Antibody Fv design against a DUF4404 domain-containing protein

A helical aspartate, ringed by antibody side chains, marked the binding site on this target, a DUF4404 domain-containing protein from Gammaproteobacteria. All structures and binding outcomes here were computed, and none was measured.

Target sequence: MLPKEKIKGLISELHEKLSATDSSPEQDLLMAQLQAQLDSWEGPKPANGDIKDVVQELLEELEEKHPKAARVMLEILESLGHLGL

Starting Fv: VH: DVQLQESGPSLVKPSQTLSLTCSVTGDSFQLRLQSWIRKFPGNRLEYMGYVNWFGQSDYNPSLKSRISITRDTSKNQYYLDLNSVTTEDTATYYCANAYYYYWGQGTLVTVSA VL: DIVLTQSPATLSVTPGNSVSLSCRASQSVGKRLHWYQQKSHESPRLLIKYGSTVQSGIPSRFSGSGSGTDFTLSINSVETEDFGMYFCQQNRRALPTFGGGTKLEIK

The two are predicted to dock like this:
């Protein structure tokens, strides 16, 4: 599986793990930015580290309230690390 | 590419409801969180609120008692309703995507008797 | 509510000179501070995201710096097309807020 397709699948899983009743403006804005980073991703690697920064900030927002979503975020970080981020 | 366009009345009387539509064309995947922003005379910008991809909305506390932001995903349209308007609601209204890469052209709404 | 204070409110400059625009947040926003340009009769245009990341298609004379509470937008060698309004915006806390803007105008 191509790295981008794996991360796309993990982001889809992230949406599934998130509870609609627990959403916050901070989470909503970060999730939208994460999707924008994925959509602007061309080539085999992201152009810069912005996607990793967004993932790390989102992990901080989700970690306590959404442990299952936080585990998906850690998988995304691991996959980005394999791309040299 | 993604385009956003606001539509609705340009003149609304005080105490009425201001209703605007944002129509989105192009790839809307990154636009599932949609915001409304207005610019007053004098160039002050105000973030009004948004609707997320679950259909939940969150609003500026100063507007919370009289604002509604909703969507129809089958039409790819987003709506603003602002109740009980006064002349202080005269502004240019914009819809914008979640990261604000794409803004509509803006629509001037004047509230006057 | 996070208040963003932009200064100066108006900045008059001769084309070719360099300027710096300030945005100060009432509490830390980390790097989630973004800069927009709005020219007359146009929609706002994102220039810089996350304090310092310049958007594709933006001239290299634009740069941003800062984190936390103090942010700066710099324009080296201002050109005539740069005149207009500049806004900072945060999306770290609660709902996003905008600064009051800096009007960049010809001296």
């Amino acid at each position: 599986m191509l790295p981008k397709e794996k991360i796309k699948g993990l982001i889809s899983e992230l949406h599934e793990k998130l509870s609609a009743t627990d959403s916050s403006p901070e989470q909503d804005l970060l999730m939208a930015q994460l999707q924008a980073q994925l959509d602007s991703w061309e080539g085999p690697k992201p152009a810069n580290g912005d996607i990793k920064d967004v993932v790390q900030e989102l992990l901080e927002e989700l970690e306590e309230k959404h442990p299952k979503a936080a585990r998906v975020m850690l998988e995304i970080l691991e996959s980005l690390g394999h791309l040299g981020l | 590419d993604v385009q956003l366009q606001e539509s609705g009345p340009s003149l609304v009387k005080p105490s009425q409801t201001l209703s605007l539509t944002c129509s989105v064309t192009g790839d809307s995947f990154q636009l599932r969180l949609q915001s409304w922003i207005r610019k007053f005379p004098g160039n002050r910008l105000e973030y009004m609120g948004y609707v997320n991809w679950f259909g939940q909305s969150d609003y500026n506390p100063s507007l919370k008692s009289r604002i509604s932001i909703t969507r129809d995903t089958s039409k790819n349209q987003y709506y603003l309703d602002l109740n009980s308007v006064t002349t202080e609601d005269t502004a240019t209204y914009y819809c914008a995507n979640a990261y604000y890469y794409y803004w509509g052209q803006g629509t001037l709404v004047t509230v006057s008797a | 509510d996070i208040v963003l204070t932009q200064s100066p409110a108006t900045l008059s400059v001769t084309p070719g000179n360099s300027v710096s625009l300030s945005c100060r947040a009432s509490q830390s926003v980390g790097k989630r501070l973004h800069w927009y340009q709005q020219k007359s009769h146009e929609s706002p245009r994102l220039l810089i995201k996350y304090g310092s990341t310049v958007q594709s298609g933006i001239p290299s004379r634009f740069s941003g710096s800062g984190s936390g509470t103090d942010f700066t937008l710099s324009i080296n060698s201002v050109e005539t097309e740069d005149f207009g309004m500049y806004f900072c915006q945060q999306n770290r806390r609660a709902l996003p807020t905008f600064g009051g803007g800096t009007k960049l105008e010809i001296k």

Binder residues are marked HC (heavy chain) or LC (light chain), and unmarked numbered residues belong to the target. Numbering is sequential along each chain.

That aspartate, Asp28, initially hydrogen-bonded with HC Tyr50 and HC Asn52 and lay against HC Leu33 and HC Trp53, while LC Lys31 and LC Arg32 paired with Asp53 and Glu57. Each trial mutated the baseline, meaning the best design up to that point.

Trial 1 changed HC Tyr99 to Phe and LC Arg93 to Asp. The tyrosine had rested on Gln33, and the arginine had grazed Glu26. The variant was predicted to underperform the baseline. It could not be placed reliably, although repulsion between the new aspartate and Glu26 was a plausible cause.

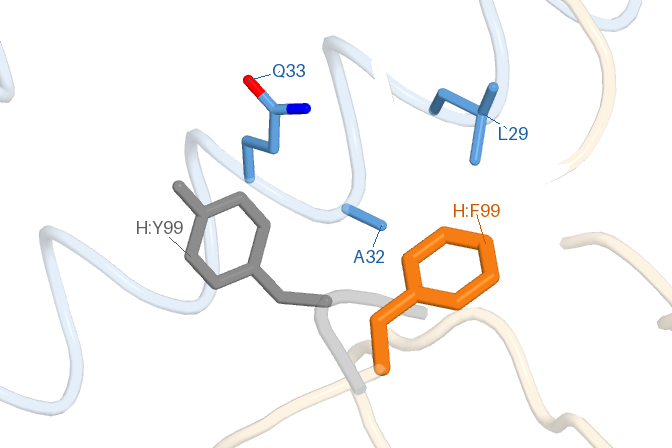
HC Tyr99 to Phe, with the old side chain gray, the new one orange, and target Leu29, Ala32 and Gln33 blue. Each close-up shows one of several predicted models, with close polar atoms joined by dashes; the text counts only contacts that most of the models share.

Trial 2 changed HC Tyr99 to Asn, beside Gln33, and LC Gly30 to Arg, at a CDR-L1 position without lasting contacts. Binding was expected to rise sharply, and this became the baseline. The asparagine still touched Gln33, while the arginine formed salt bridges with Glu57 and Glu60. Charge pairing probably helped, though neither mutation was tested alone.

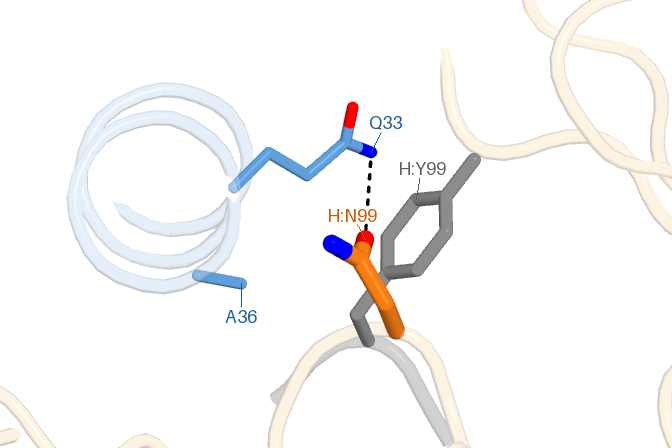
HC Tyr99 to Asn, with Gln33 and Ala36.

Trial 3 changed HC Leu31 to Ile, against His15 and Gln35, and LC Asn91 to Lys, replacing a hydrogen-bond partner of Gln33. By the model's account, this likely diminished binding greatly. No dependable pose emerged, so contacts could not explain the loss.

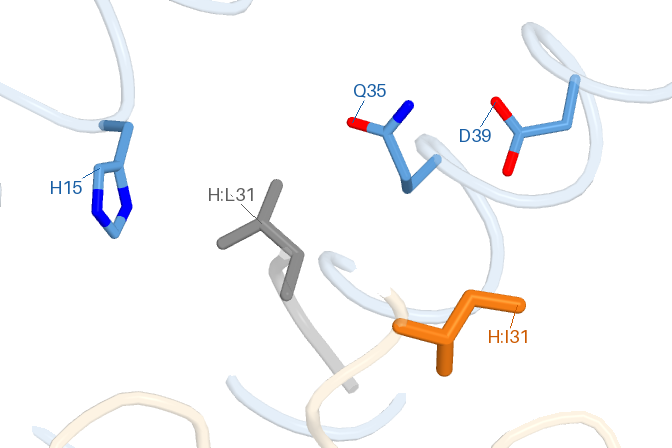
HC Leu31 to Ile, overlaid on the earlier pose, with His15, Gln35 and Asp39.

Trial 4 changed HC Asp58 to Tyr, LC Tyr50 to Ala and LC Asn91 to Leu. The aspartate had touched Pro25. Both LC residues had hydrogen-bonded to Gln33, the tyrosine also covering Asp50 and Val54. The variant was predicted to outperform the baseline and replaced it. HC Tyr58 met Pro25, LC Ala50 touched Asp50, LC Leu91 held Gln33 through its backbone, and HC Arg32 gained a salt bridge to Asp39. That bridge and ring packing against proline may have contributed.

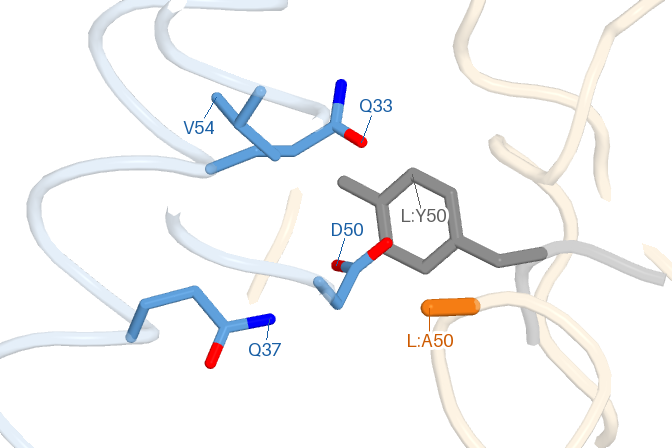
LC Tyr50 to Ala, with Gln33, Asp50 and Val54.

Trial 5 changed HC Arg32 to Gln, HC Asn52 to Leu and framework LC Lys49 to Arg. These had respectively paired with Asp39, hydrogen-bonded to Asp28 and brushed Ala36, Gln37 and Ser40. Binding was expected to fall steeply. The pose shifted, and although LC Arg49 paired with Asp50, the glutamine offered Asp39 only a hydrogen bond and the leucine offered Asp28 none. Both carboxylates were probably less well satisfied.

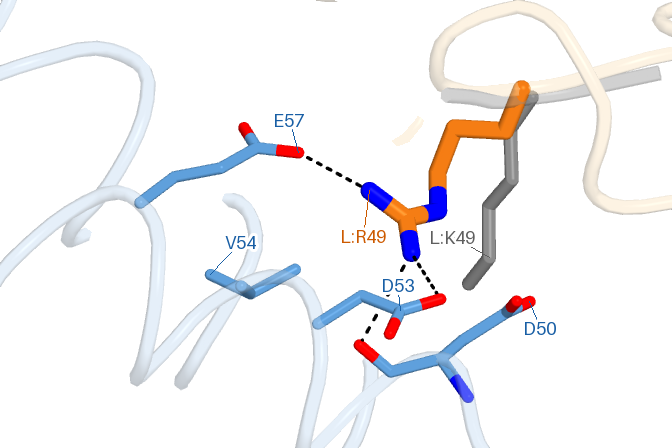
LC Lys49 to Arg, the old binder overlaid on the new pose, with Asp50, Asp53 and Val54.

Trial 6 changed HC Trp53 to Asn, HC Tyr101 to Ala and LC Ala50 to Asp. The tryptophan had covered Asp28 and Met31, the tyrosine had no regular partner, and the alanine had touched Asp50. The model suggested weaker binding. HC Asn53 merely grazed His15, and LC Asp50 sat near the target's own Asp50, pointing to lost packing and charge repulsion.

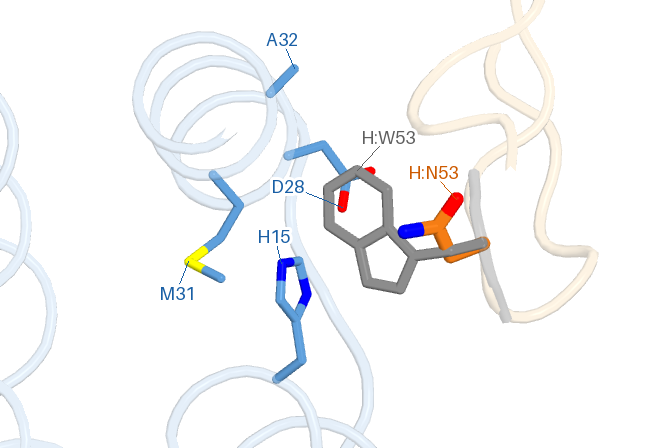
HC Trp53 to Asn, with His15, Asp28 and Met31.

Trial 7 changed HC Gln56 to Ser and LC Arg92 to Lys. The glutamine had hydrogen-bonded to the Ser23 backbone, and the arginine had skimmed Glu26, Leu29 and Glu57. Predicted to outperform the baseline, the pair was carried forward. The serine made no lasting contact, but the lysine bridged from CDR-L3 to Glu57 and Glu61, suggesting that the same charge was now better placed.

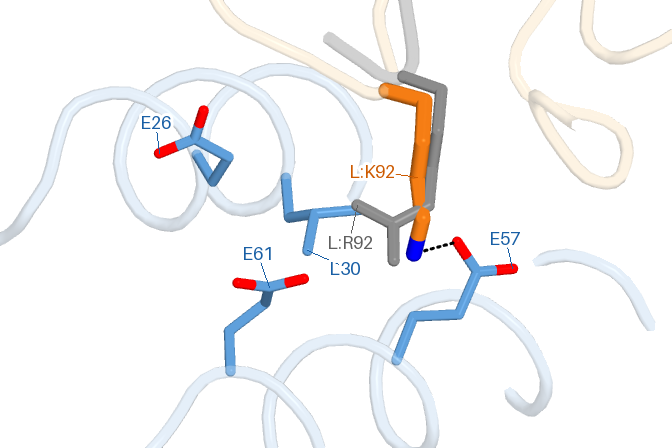
LC Arg92 to Lys, with Glu26, Glu57 and Glu61.

Trial 8 changed LC Leu91 to Tyr and LC Arg93 to Tyr. The leucine's backbone had bonded to Gln33, while the arginine had touched Glu26 and paired with Glu61. Binding was expected to fall. LC Tyr91 only leaned on Gln33 and LC Tyr93 hardly reached Leu29, so aromatic bulk apparently did not replace the polar contacts.

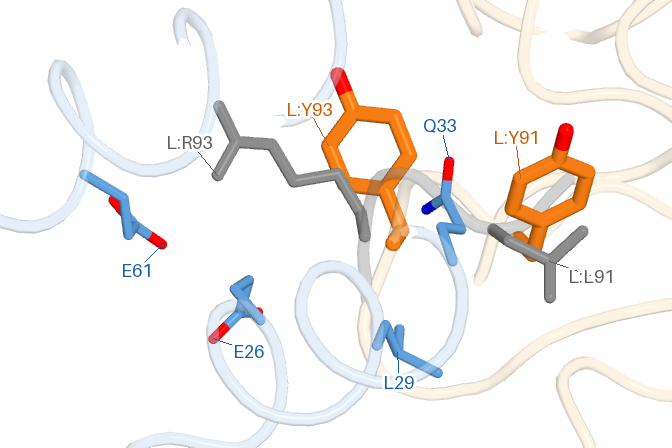
LC Leu91 to Tyr and LC Arg93 to Tyr, with Glu26, Gln33 and Glu61.

Trial 9 changed HC Leu31 to Ser, at His15, and LC Arg32 to Ser. That arginine had hydrogen-bonded to Gln33 and bridged Asp50 and Glu57. According to the model, binding likely weakened greatly. HC Ser31 gained a hydrogen bond to Gln35, but LC Ser32 only brushed Gln33, presumably too short and lacking the charge to hold the acids.

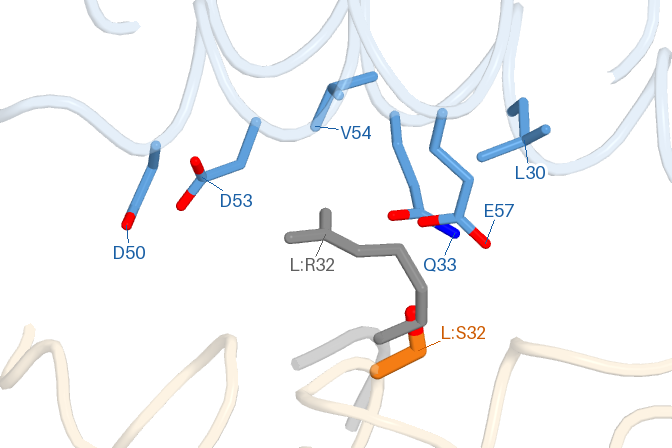
LC Arg32 to Ser, with Gln33, Asp50 and Glu57.

Trial 10 changed HC Tyr58 to Thr, LC Arg93 to Leu and LC Ala94 to Val. The tyrosine and alanine had touched Pro25, the alanine's backbone had bonded to Glu26, and the arginine had paired with Glu61. The variant was predicted to trail the baseline badly. All three replacements made only glancing contact, which probably loosened the hold around Pro25 and Glu26.

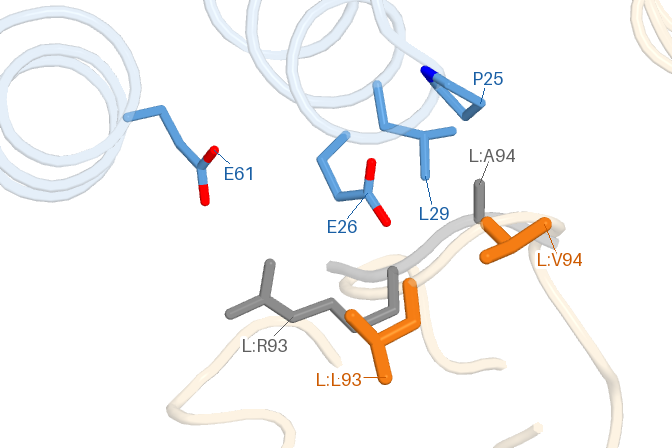
LC Ala94 to Val and LC Arg93 to Leu, with Pro25, Glu26 and Glu61.

Trial 11 changed HC Arg32 to Tyr, HC Asn52 to Thr and LC Leu91 to Arg, replacing partners of Asp39, Asp28 and Gln33 respectively. Binding was expected to drop sharply. Without a trustworthy pose, the cause remained uncertain, though trial 3 had also put a long cation at LC position 91.

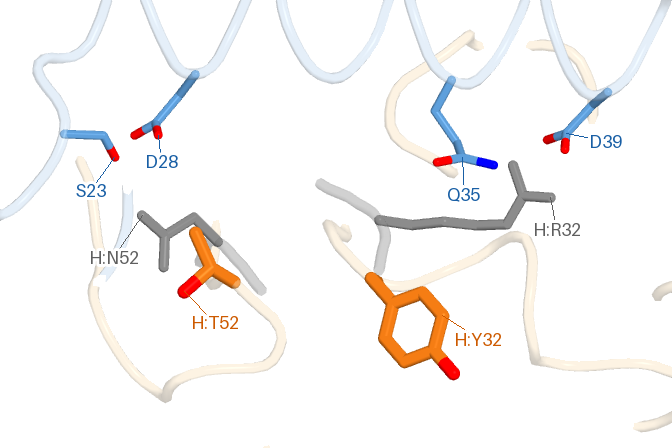
HC Arg32 to Tyr and HC Asn52 to Thr, overlaid on the earlier pose, with Asp28 and Asp39.

Trial 12 changed LC Arg32 to Tyr and LC Lys92 to Ser, which between them had bridged Asp50, Glu57 and Glu61. The model indicated that binding was likely much diminished. The tyrosine lay against Leu30 and Gln33 and hydrogen-bonded to Glu57, while the serine skimmed Glu26 and Leu29. Neutral contacts seemed a poor substitute for salt bridges.

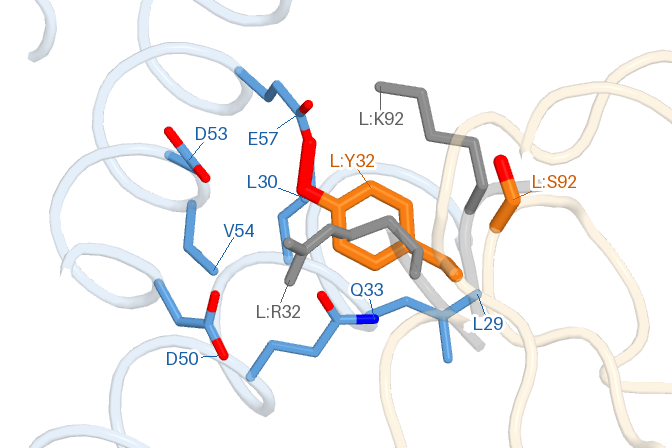
LC Arg32 to Tyr and LC Lys92 to Ser, with Leu30, Asp50 and Glu57.

Trial 13 changed LC Arg32 to Ser, again replacing the partner of Gln33, Asp50 and Glu57, and LC Ala50 to Asn, where alanine had grazed Asp50. The variant was predicted to perform far below the baseline. The asparagine hydrogen-bonded to Asp50, but this apparently could not offset the arginine's lost salt bridges.

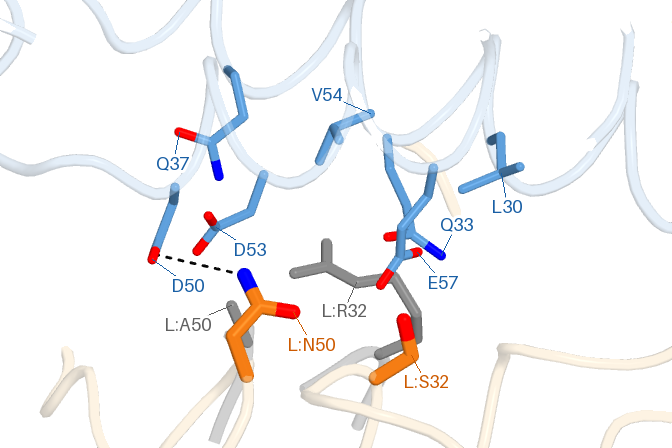
LC Arg32 to Ser and LC Ala50 to Asn, with Gln33, Asp50 and Glu57.

Trial 14 changed LC Lys49 to Met and LC Arg93 to Glu. The lysine had hydrogen-bonded to Ser40, and the arginine had engaged Glu26 and Glu61. A large fall in binding was expected. The methionine settled on Ala36 and Gln37, the glutamate scarcely met Leu29, and LC Ala94 lost its bond to Glu26. Nearby target acids probably repelled the new carboxylate.

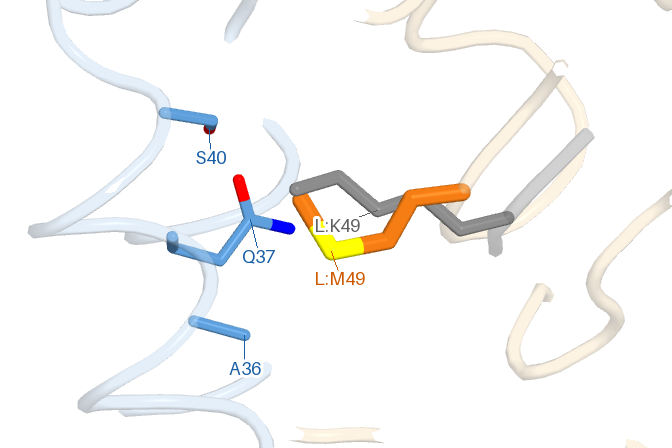
LC Lys49 to Met, with Ala36, Gln37 and Ser40.

Trial 15 changed HC Arg32 to Lys, at the Asp39 salt bridge, and HC Tyr58 to Arg, against Pro25. From the model, binding likely became much weaker. HC Arg58 kept Pro25 and bonded to the Ser23 backbone, but the lysine had no stable partner. Holding Asp39 may require arginine's reach as well as its charge.

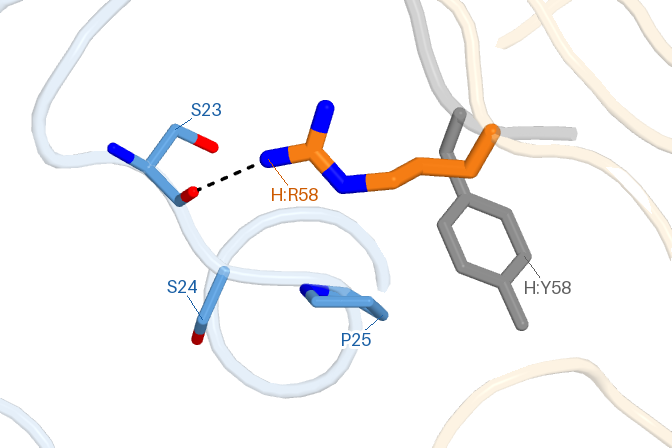
HC Tyr58 to Arg, with Ser23, Ser24 and Pro25.

Trial 16 changed HC Tyr50 to Leu, HC Ala98 to Val and LC Arg32 to Leu. The tyrosine had hydrogen-bonded to Asp28, the alanine had no consistent contact, and the arginine had held Gln33, Asp50 and Glu57. The variant was predicted to underperform the baseline by a wide margin. HC Leu50 touched Leu29, HC Val98 grazed Leu29 and Ala32, and LC Leu32 rested on Glu57. Trading polar partners for hydrocarbon was the likely cost.

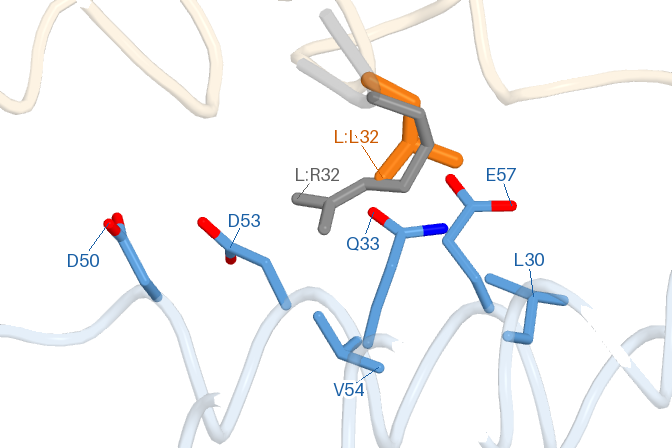
LC Arg32 to Leu, with Gln33, Asp50 and Glu57.

Trial 17 changed HC Asn52 to Arg, LC Arg30 to Gly and LC Arg93 to Glu. The asparagine had bonded to Asp28, and the arginines had together paired with Glu57, Glu60 and Glu61. Binding was expected to fall heavily. No credible pose was found, but stripping positive charge from loops facing those glutamates plausibly contributed.

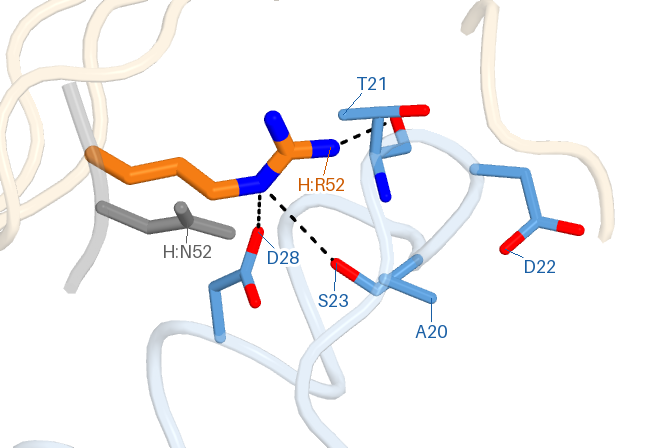
HC Asn52 to Arg, with Asp22, Ser23 and Asp28.

Trial 18 changed LC Arg30 to Tyr, LC Lys49 to Leu and LC Ala94 to Leu. The arginine had bridged Glu57 and Glu60, the lysine had bonded to Ser40, and the alanine had met Pro25 and Glu26. The model pointed to greatly diminished binding. The tyrosine only brushed Glu57, LC Leu49 lay on Ala36 and Gln37, and LC Leu94 on Pro25 and Leu29. Added packing seemingly did not repay the lost polar bonds.

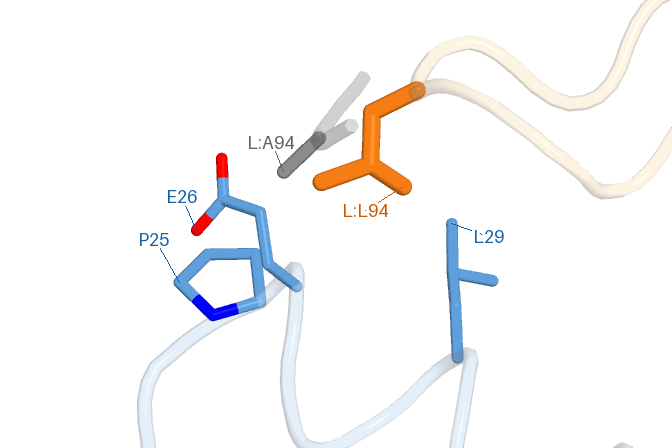
LC Ala94 to Leu, with Pro25, Glu26 and Leu29.

The best design was that of trial 7, confidently modelled and predicted to bind far better than the start. It carried HC Gln56 to Ser, HC Asp58 to Tyr, HC Tyr99 to Asn, LC Gly30 to Arg, LC Tyr50 to Ala, LC Asn91 to Leu and LC Arg92 to Lys.

Final Fv: VH: DVQLQESGPSLVKPSQTLSLTCSVTGDSFQLRLQSWIRKFPGNRLEYMGYVNWFGSSYYNPSLKSRISITRDTSKNQYYLDLNSVTTEDTATYYCANANYYYWGQGTLVTVSA VL: DIVLTQSPATLSVTPGNSVSLSCRASQSVRKRLHWYQQKSHESPRLLIKAGSTVQSGIPSRFSGSGSGTDFTLSINSVETEDFGMYFCQQLKRALPTFGGGTKLEIK

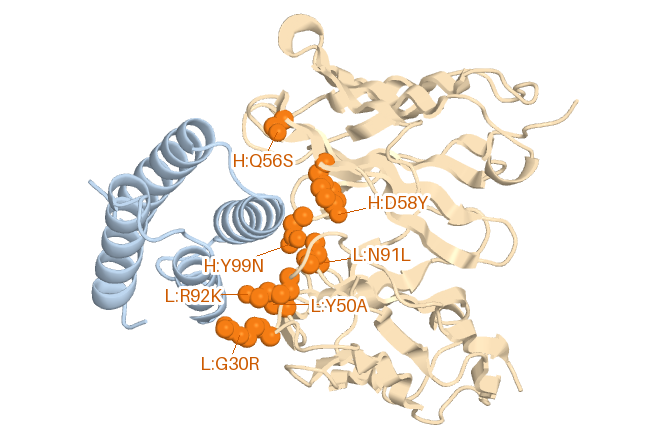
The final complex, with the target pale blue, the binder pale orange and side chains that differ from the start as orange spheres.

Since mutations always came in groups, individual preferences remained inferences. The predictions chiefly favored long, positive side chains facing Asp50, Glu57, Glu60 and Glu61, supplied by LC Arg30, LC Arg32, LC Lys92 and LC Arg93, with HC Arg32 serving Asp39. Around Asp28 they favored the hydrogen-bond donors HC Tyr50 and HC Asn52, flanked by the hydrophobic HC Leu33 and HC Trp53. Beside Pro25 they favored a ring at HC Tyr58 and the small LC Ala94. They argued against acids at LC positions 50 and 93, long cations at LC position 91, and exchanging salt bridges for neutral packing.